A phenylalanine on one of the target's helices is the landmark of this site, forming part of a hydrophobic patch beside an exposed β-strand edge. The target is a DUF6985 domain-containing protein from an unclassified Streptomyces, and the binder is a 73-residue minibinder. All structures and changes in binding described here come from computation, not measurement.

Target sequence, possibly a single domain: MLPPLKIRDQSAIDAFLALDASALRAAEPSVFAYYQDVRSRLAEVGIDRVVAIDGPDDVWDHVEFGWEVTVERDWSGDRQVCLSIGSSCAWEREHGLQIVFRGGRTVTKVGPFDGHLSNASAYGRDELADVVYHRRRTVTDEPLGPPAR

Starting binder: PKVRIRRLNPDDEDEEEEDEENRGFLAHKALIKIVGDDEIYNYLMEYESNKLDEFFEALKIALEIIVEDLQNQ

The predicted pose of the binder on its target:
Amino acid sequence: MLPPLKIRDQSAIDAFLALDASALRAAEPSVFAYYQDVRSRLAEVGIDRVVAIDGPDDVWDHVEFGWEVTVERDWSGDRQVCLSIGSSCAWEREHGLQIVFRGGRTVTKVGPFDGHLSNASAYGRDELADVVYHRRRTVTDEPLGPPAR
Amino acid sequence: PKVRIRRLNPDDEDEEEEDEENRGFLAHKALIKIVGDDEIYNYLMEYESNKLDEFFEALKIALEIIVEDLQNQ
Repeated sequence: MLPPLKIRDQSAIDAFLALDASALRAAEPSVFAYYQDVRSRLAEVGIDRVVAIDGPDDVWDHVEFGWEVTVERDWSGDRQVCLSIGSSCAWEREHGLQIVFRGGRTVTKVGPFDGHLSNASAYGRDELADVVYHRRRTVTDEPLGPPAR
Repeated sequence: PKVRIRRLNPDDEDEEEEDEENRGFLAHKALIKIVGDDEIYNYLMEYESNKLDEFFEALKIALEIIVEDLQNQ
């Protein structure tokens, strides 16, 4: 049984429908930062066979969009409706690329797909609520498991 | 509650053939899982690009159809 969309979820969808692709292009610096972070970590362990992407404008040539898209409310956070877009990407095949729109207006999370709607939730750290891409400082800085909801 | 829109994984080994027929079959399975509605499947079947603009517009069309169907219930 799939739950139906509720009327309150509609206002965020209506806001999203008023956007154009520039709203997704605004995520380019964060997507590129995710790529650079993965490339840098692989280089530290001697792996240099990583796709070459010259700048933020070029990230989309290496993304295959839309493996999974969800619309859901962030009940444990600010309770806004979020659109989570899961895609594949050439630099991280295990987790791919997650991009989250919040309130139907802006991208607020970019990174490997971890099942969370914000980095505050993903890492249990409220100061990450406004961080779009969270660069891991160590190999042990990993996201928490998906929310129980 | 959430709504899921999903494209099938192209790595399915049963889909060794590489042409457009193969892509359509994978997209069909994904649409059936998400909403079980062949009309949405037909819209997403025509989306073959990994281009940002085309994906963004296809996603908006799919969301419009889902919202309209729910408003008419």

At the outset, the binder's helix lays Phe56, Leu59, Lys60 and Leu63 against target Phe16, while binder Val3, Ile5 and Arg7 make backbone hydrogen bonds to Val71, Val69 and Trp67 on the target's strand. Each trial modifies the running best, and substitutions are carried forward only if predicted binding improves.

## Trial 1: G36M

Gly36, in the binder's second strand, has no lasting contact with the target. With G36M, predicted affinity improves, and the substitution is kept. The binder repositions so that its Met36 makes a backbone hydrogen bond to target Trp67, and its Leu31 and Ile32 bond to target Val71. Methionine favors strand geometry more than glycine does, which may encourage this pairing.

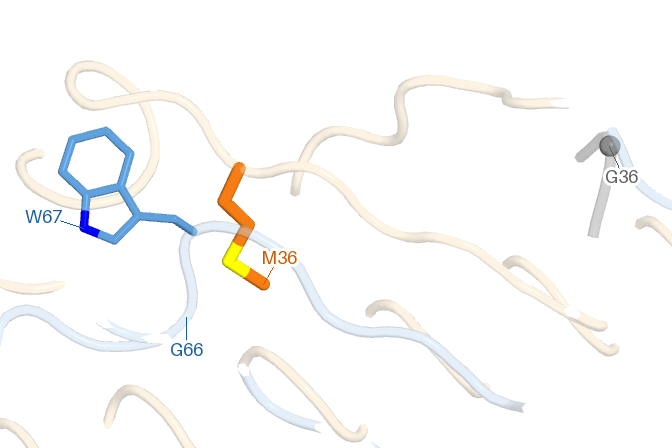
G36M near target Gly66 and Trp67, with the old binder overlaid on the new pose, the old side chain gray, the new one orange and target residues blue. These views use one predicted model apiece and draw its polar contacts as dashes; the discussion ignores those that don't recur across predictions.

## Trial 2: Q71N

Gln71 of the binder's helix hydrogen-bonds to target Gln10. Modeling suggests that the binder retains its affinity upon Q71N. Asparagine makes the same bond, so the shorter amide apparently suffices.

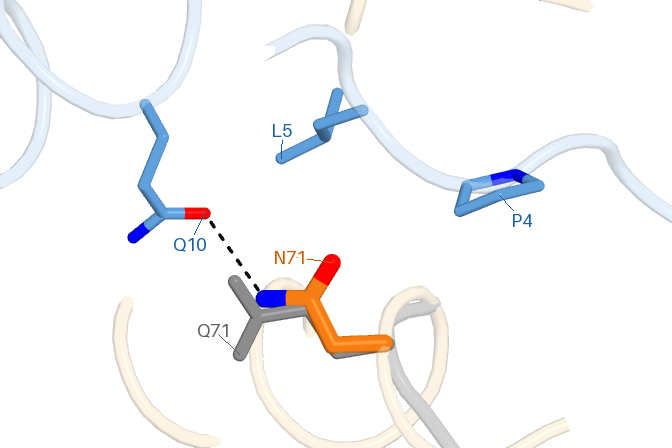
Q71N beside target Pro4, Leu5 and Gln10.

## Trial 3: L31I

Binder Leu31 touches target Asp9 and Val71, bonding to the latter's backbone. Against the running best, L31I loses on predicted affinity. The binder moves, leaving its Ile31 without a steady partner. Branching close to the backbone may be awkward in this particular strand alignment.

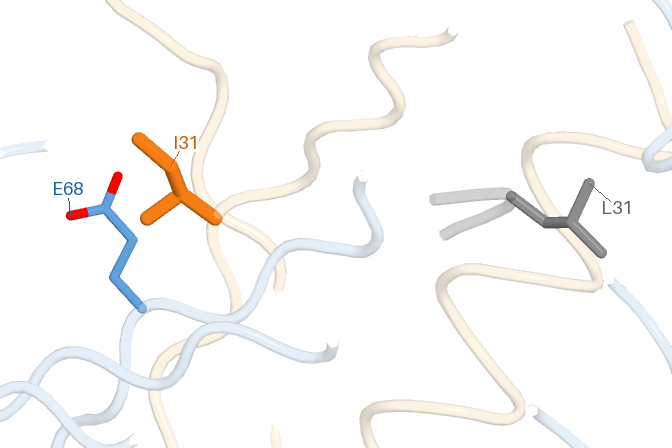
L31I near target Glu68, with the old binder overlaid on the new pose.

## Trial 4: A30I+Y47F

Binder Ala30 rests on target Thr70, while Tyr47, in the binder's third strand, has no regular target contact. Once A30I+Y47F is made, the modeled interaction is greatly strengthened, and this variant becomes the running best.

The strands realign. Binder Ile30 lies across the target from Gly66 to Val69, binder Leu31 bonds to the backbone of target Val69, and binder Lys33 bonds to target Val69 and Val71. Binder Phe47 only grazes target Phe65. Isoleucine's larger nonpolar surface is a plausible cause, but neither substitution is tested alone.

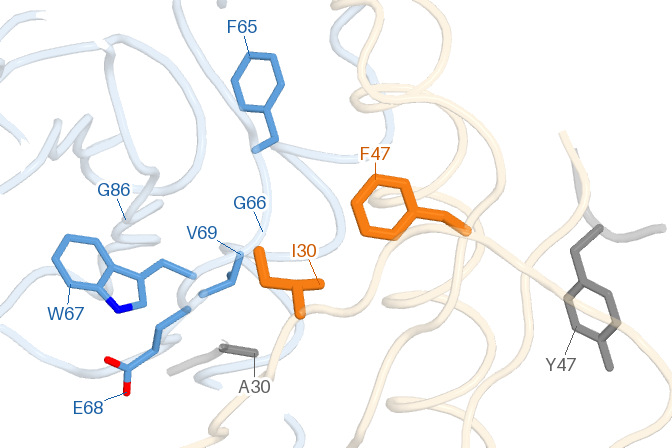
A30I+Y47F near target Phe65 to Val69 and Gly86, with the old binder overlaid on the new pose.

## Trial 5: L31I

Binder Leu31 now meets the target through a backbone bond to Val69. With L31I, predicted affinity is maintained. Isoleucine keeps that bond and adds one to target Trp67. Unlike in trial 3, the position works through its backbone, which probably makes side-chain shape less important.

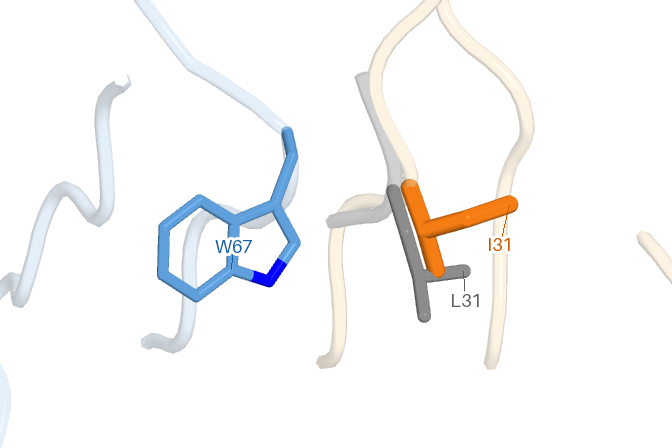
L31I beside target Trp67.

## Trial 6: L52P+Q71N

In the binder's helix, Leu52 nestles among target Ala21, Leu24, Arg25, Trp60 and Phe65, and Gln71 bonds to target Gln10. Modeling suggests that the binder loses much affinity upon L52P+Q71N. The asparagine keeps its bond, but the proline gives up target Ala21 and Leu24 as the binder shifts. Proline, which has less reach and no backbone NH, is the likelier cause.

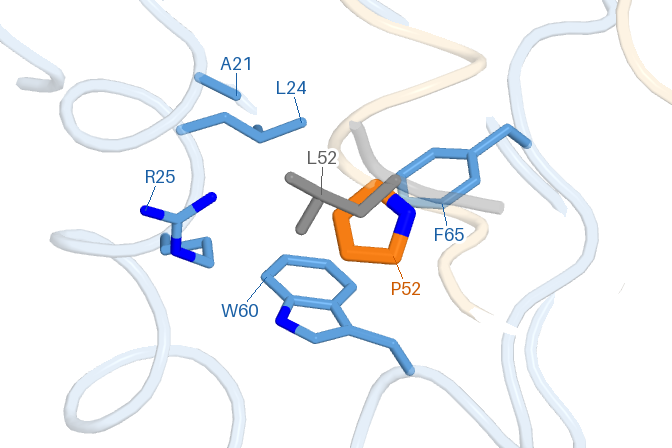
L52P among target Ala21, Leu24, Arg25, Trp60 and Phe65.

## Trial 7: E17R+L52P

The same Leu52 is replaced together with Glu17, a binder loop residue with no stable target contact. Against the running best, E17R+L52P loses heavily on predicted affinity. The arginine finds no partner, and the proline holds only target Trp60 and Phe65. Suspicion again falls on lost leucine packing, although the substitutions are not separated.

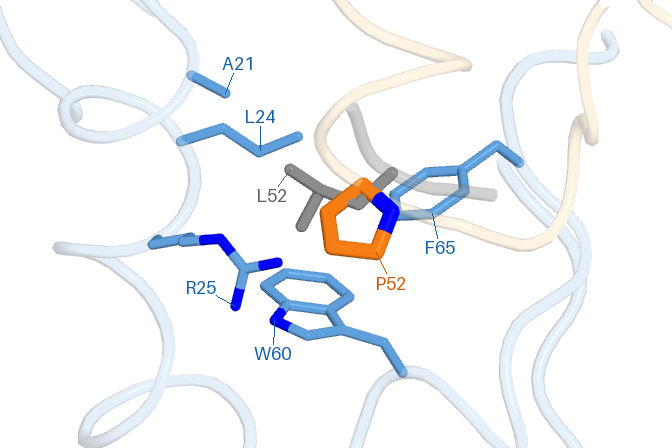
L52P with target Ala21, Leu24, Arg25, Trp60 and Phe65.

## Trial 8: E20I

Glu20, also in a binder loop, makes no persistent contact with the target. Once E20I is made, the computed interaction is severely undermined. The isoleucine is equally unengaged, yet the binder moves and its Ile30 leaves target Gly66, Trp67 and Glu68. Local contacts do not explain this result.

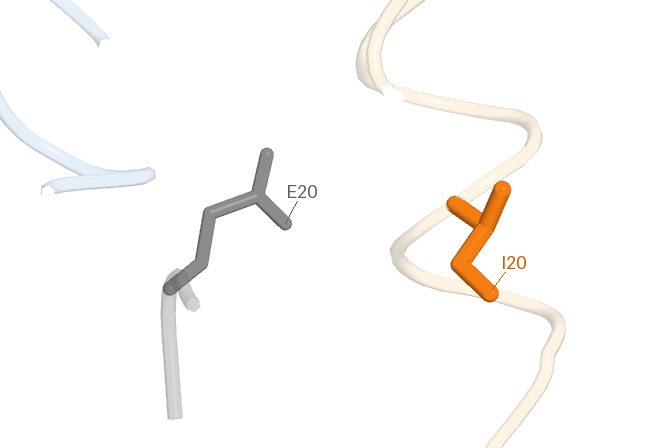
E20I, with the old binder overlaid on the new pose and no target residue close enough to draw.

## Trial 9: L52A+F55I

Binder Leu52 fills its niche between target Leu24 and Trp60, and binder Phe55 leans on target Phe65 and Ile85. With L52A+F55I, predicted affinity worsens sharply. The alanine reaches only target Arg25 and Trp60, while the isoleucine meets target Leu24, Trp60 and Phe65 but abandons Ile85. The smaller pair probably underfills the hydrophobic patch, though each one's share is unknown.

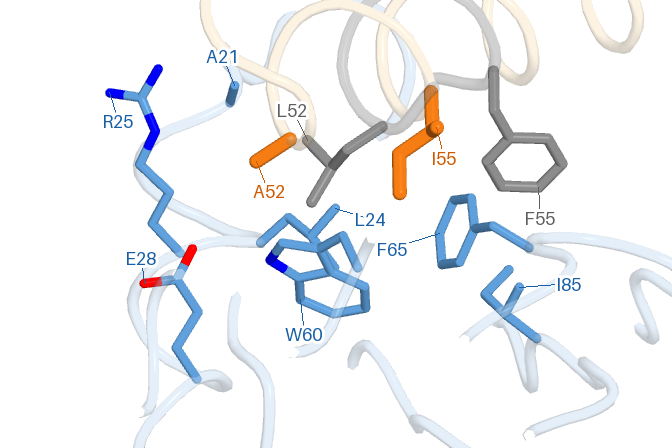
L52A+F55I near target Leu24, Arg25, Trp60, Phe65 and Ile85.

## Trial 10: I30H+V35H

Binder Ile30 covers target Gly66 to Val69, while binder Val35 bonds to the backbone of target Val71 and touches Glu72. Modeling suggests a large loss of affinity upon I30H+V35H. Binder His30 now touches target Thr70 and hydrogen-bonds to Glu72, and binder His35 lies against target Glu68. The pairing slips toward its earlier alignment, suggesting that one or both β-branched residues help hold the newer one.

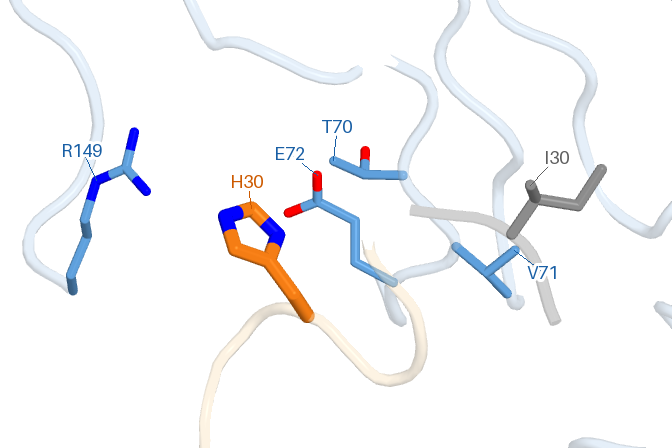
I30H near target Thr70, Val71, Glu72 and Arg149, with the old binder overlaid on the new pose.

## Trial 11: N50A+Q73L

Asn50, in the loop before the binder's helix, touches target Glu64 and Phe65 and hydrogen-bonds to the latter's backbone; the binder's terminal Gln73 has no steady partner. Against the running best, N50A+Q73L loses by a wide margin on predicted affinity. Neither new residue engages the target, and the binder shifts. The missing asparagine bond is a reasonable explanation, though not an isolated one.

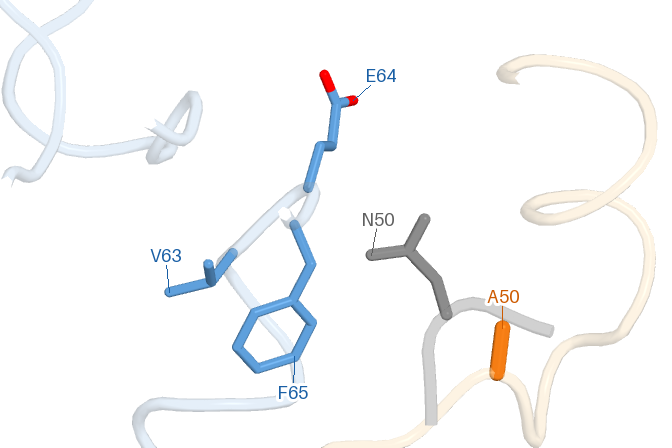
N50A beside target Val63, Glu64 and Phe65.

## Trial 12: K29R

Lys29, in the binder's second strand, only brushes target Gly66. Once K29R is made, the predicted interaction is preserved as in the running best. Arginine makes the same glancing contact, consistent with exchanging one positive side chain for another at the rim.

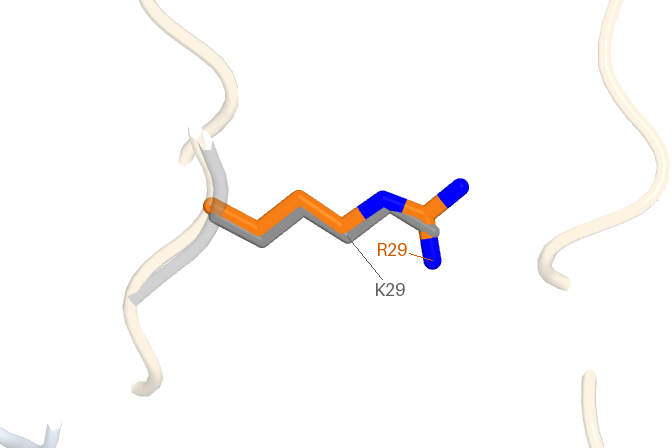
K29R, with no target residue close enough to draw.

## Trial 13: L31I+L52P

Binder Leu31 pairs with target Val69, and binder Leu52 sits in the niche by target Trp60. With L31I+L52P, predicted affinity worsens greatly. In the displaced binder, the isoleucine touches target Glu68 and the proline retains only target Trp60. Since L31I alone is tolerated in this background, the proline is probably responsible.

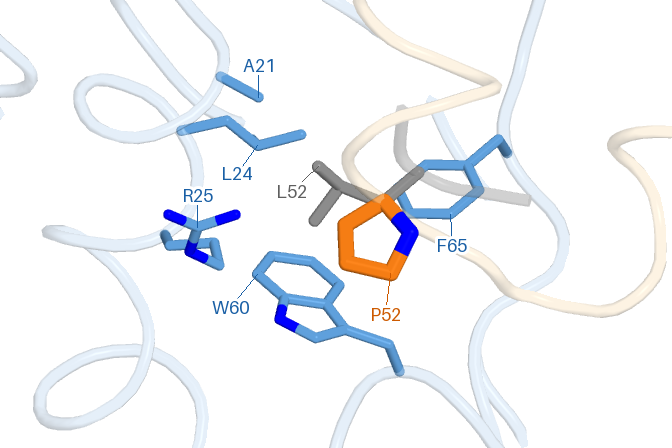
L52P alongside target Ala21, Leu24, Arg25, Trp60 and Phe65.

## Trial 14: I5V

Ile5, in the binder's first strand, no longer has a regular target contact in the running best. Modeling suggests that the binder loses much affinity upon I5V. The valine also stays off the target, but binder Ile30 loses target Trp67 and Val69, and binder Asn50 no longer rests against target Phe65. Altered packing within the binder is possible, but the contacts establish no cause.

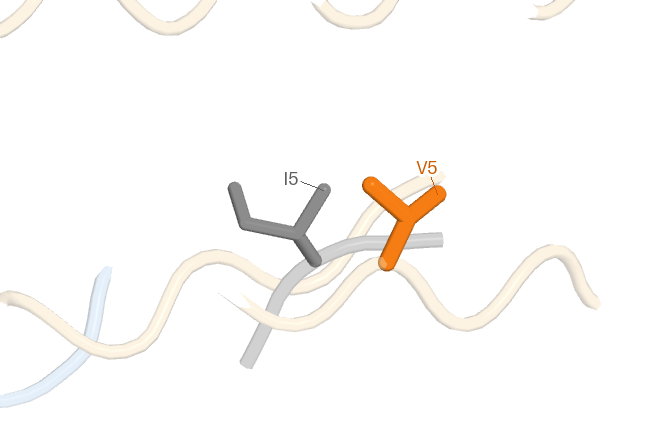
I5V, with the old binder overlaid on the new pose and no target residue within drawing range.

## Trial 15: V35L+L59F

Binder Val35 meets target Val71 and Glu72, while binder Leu59 fits among target Phe16, Val69 and Ile85. Against the running best, V35L+L59F loses heavily on computed affinity. The new leucine disengages, and the phenylalanine exchanges target Val69 for Phe65 and Gly66 as the strand pairing changes. Either added bulk in the helix or lost β-branching in the strand could be responsible.

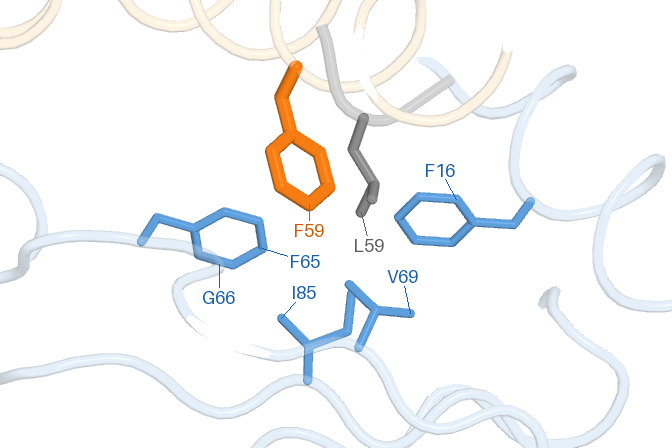
L59F among target Phe16, Phe65, Gly66, Val69 and Ile85.

## Trial 16: E20I+L31I

Binder Glu20 lacks a target partner, and binder Leu31 bonds to target Val69. Once E20I+L31I is made, the modeled interaction is about as strong as in the running best. Binder Ile20 remains unengaged, and Ile31 bonds to target Trp67 and Val69. The added bond might offset the loss in trial 8, or that loss may reflect an unsteady prediction.

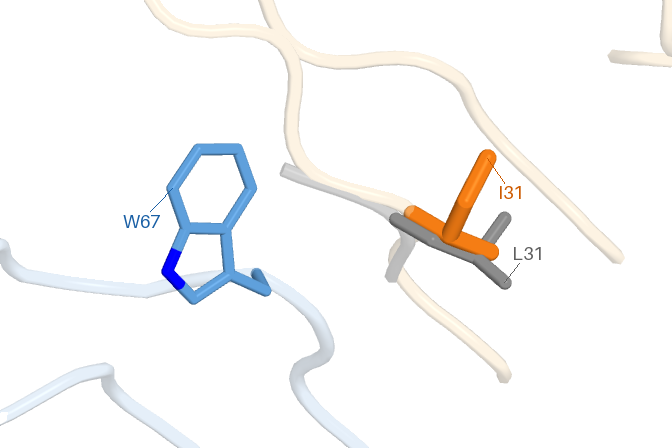
L31I next to target Trp67.

## Trial 17: I34Q+Q73E

Binder Ile34 presses against target Val71, whereas binder Gln73 has no lasting contact. With I34Q+Q73E, predicted affinity worsens markedly. The binder cannot be placed reliably, so no new contacts can be described. A polar amide may suit the valine's nonpolar surface poorly, but an effect of the added terminal charge cannot be excluded.

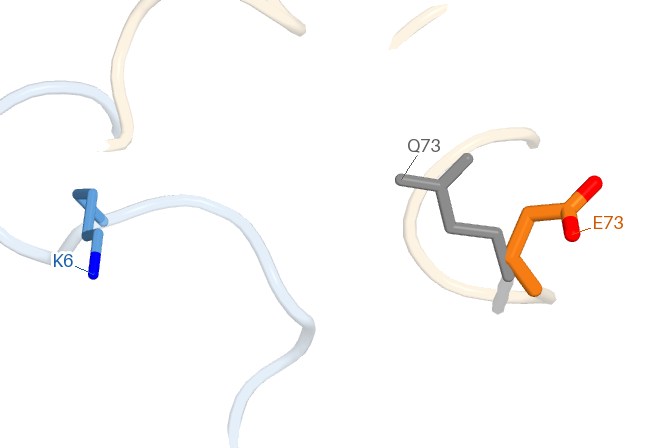
Q73E near target Lys6.

## Trial 18: F55H+L70I

In the binder's helix, Phe55 contacts target Phe65 and Ile85, while Leu70 has no consistent partner. Modeling suggests a steep loss of affinity upon F55H+L70I. The binder moves, and neither replacement holds a contact. Histidine is plausibly too polar for this patch, although it is not tested alone.

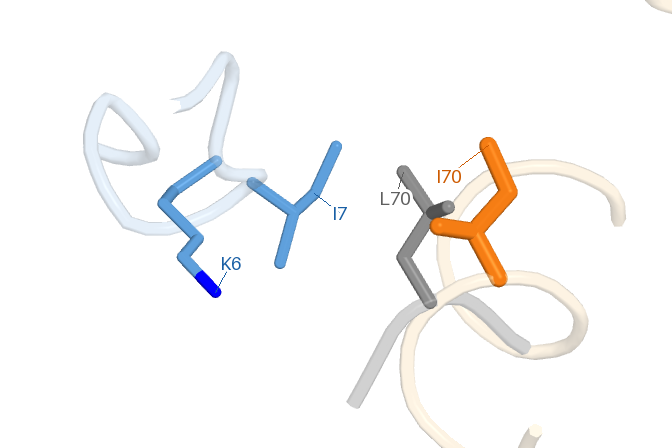
L70I near target Lys6 and Ile7.

## Trial 19: Q71N

Binder Gln71 still hydrogen-bonds to target Gln10. Against the running best, Q71N ties on predicted affinity. This time the asparagine scarcely reaches that residue, suggesting that the bond contributes little and further implicating the proline in trial 6.

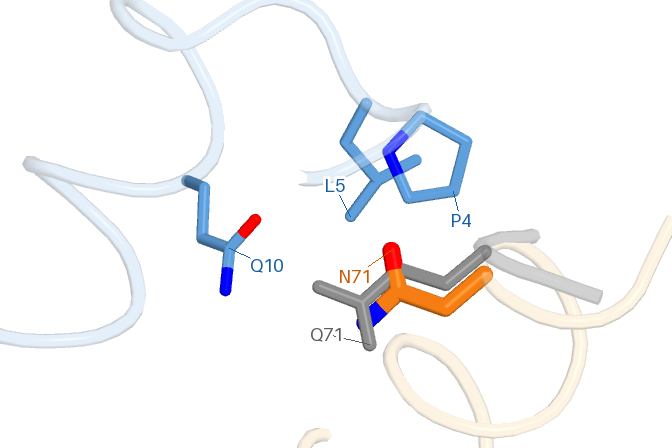
Q71N with target Pro4, Leu5 and Gln10.

## What the target asks of a binder

The overall best design comes from trial 4, carries G36M+A30I+Y47F, and is predicted to bind far better than the start.

Final binder: PKVRIRRLNPDDEDEEEEDEENRGFLAHKILIKIVMDDEIYNYLMEFESNKLDEFFEALKIALEIIVEDLQNQ

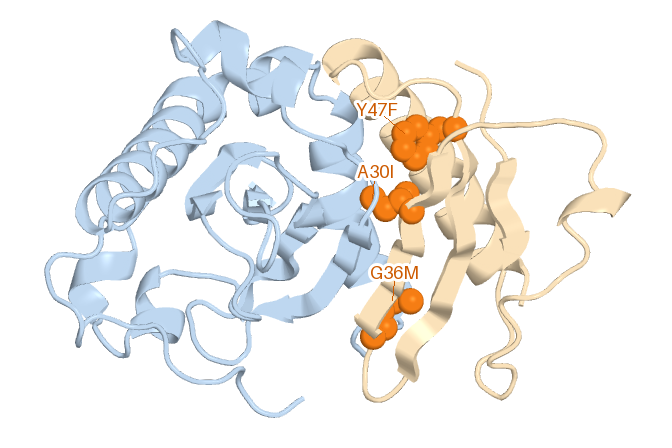
The final complex, with the target pale blue, the binder pale orange and the G36M+A30I+Y47F side chains as orange spheres.

The predictions favor a binder that both pairs with the target's exposed strand and covers the adjacent hydrophobic patch. In the strand, binder residues 31, 33 and 35 supply backbone bonds to target Val69 and Val71, and Lys33 adds a salt bridge to target Glu68. Nonpolar, β-branched side chains appear preferable at binder positions 30, 34 and 35, although that evidence comes from paired substitutions. Methionine is favored over glycine at position 36, where it finally rests on target Leu5 and Lys6.

In and around the helix, the favored arrangement has binder Asn50 bonding to the backbone of target Phe65, Leu52 filling the niche by target Leu24 and Trp60, Phe55 against target Phe65 and Ile85, and Leu59 against target Phe16. Binder Phe56, Lys60 and Leu63 also cover Phe16, and binder Asp53 forms a salt bridge with target Arg25, but these positions remain untested.

Conservative substitutions at binder positions 29, 31 and 71 are tolerated in the final design without predicted gain. The predictions disfavor proline at position 52 and, less certainly, smaller or more polar residues on the hydrophobic face, extra bulk at 59 and removal of the amide at 50. They also counsel care at binder Ile5 and Glu20, where a substitution can unsettle the modeled complex without any steady contact with the target.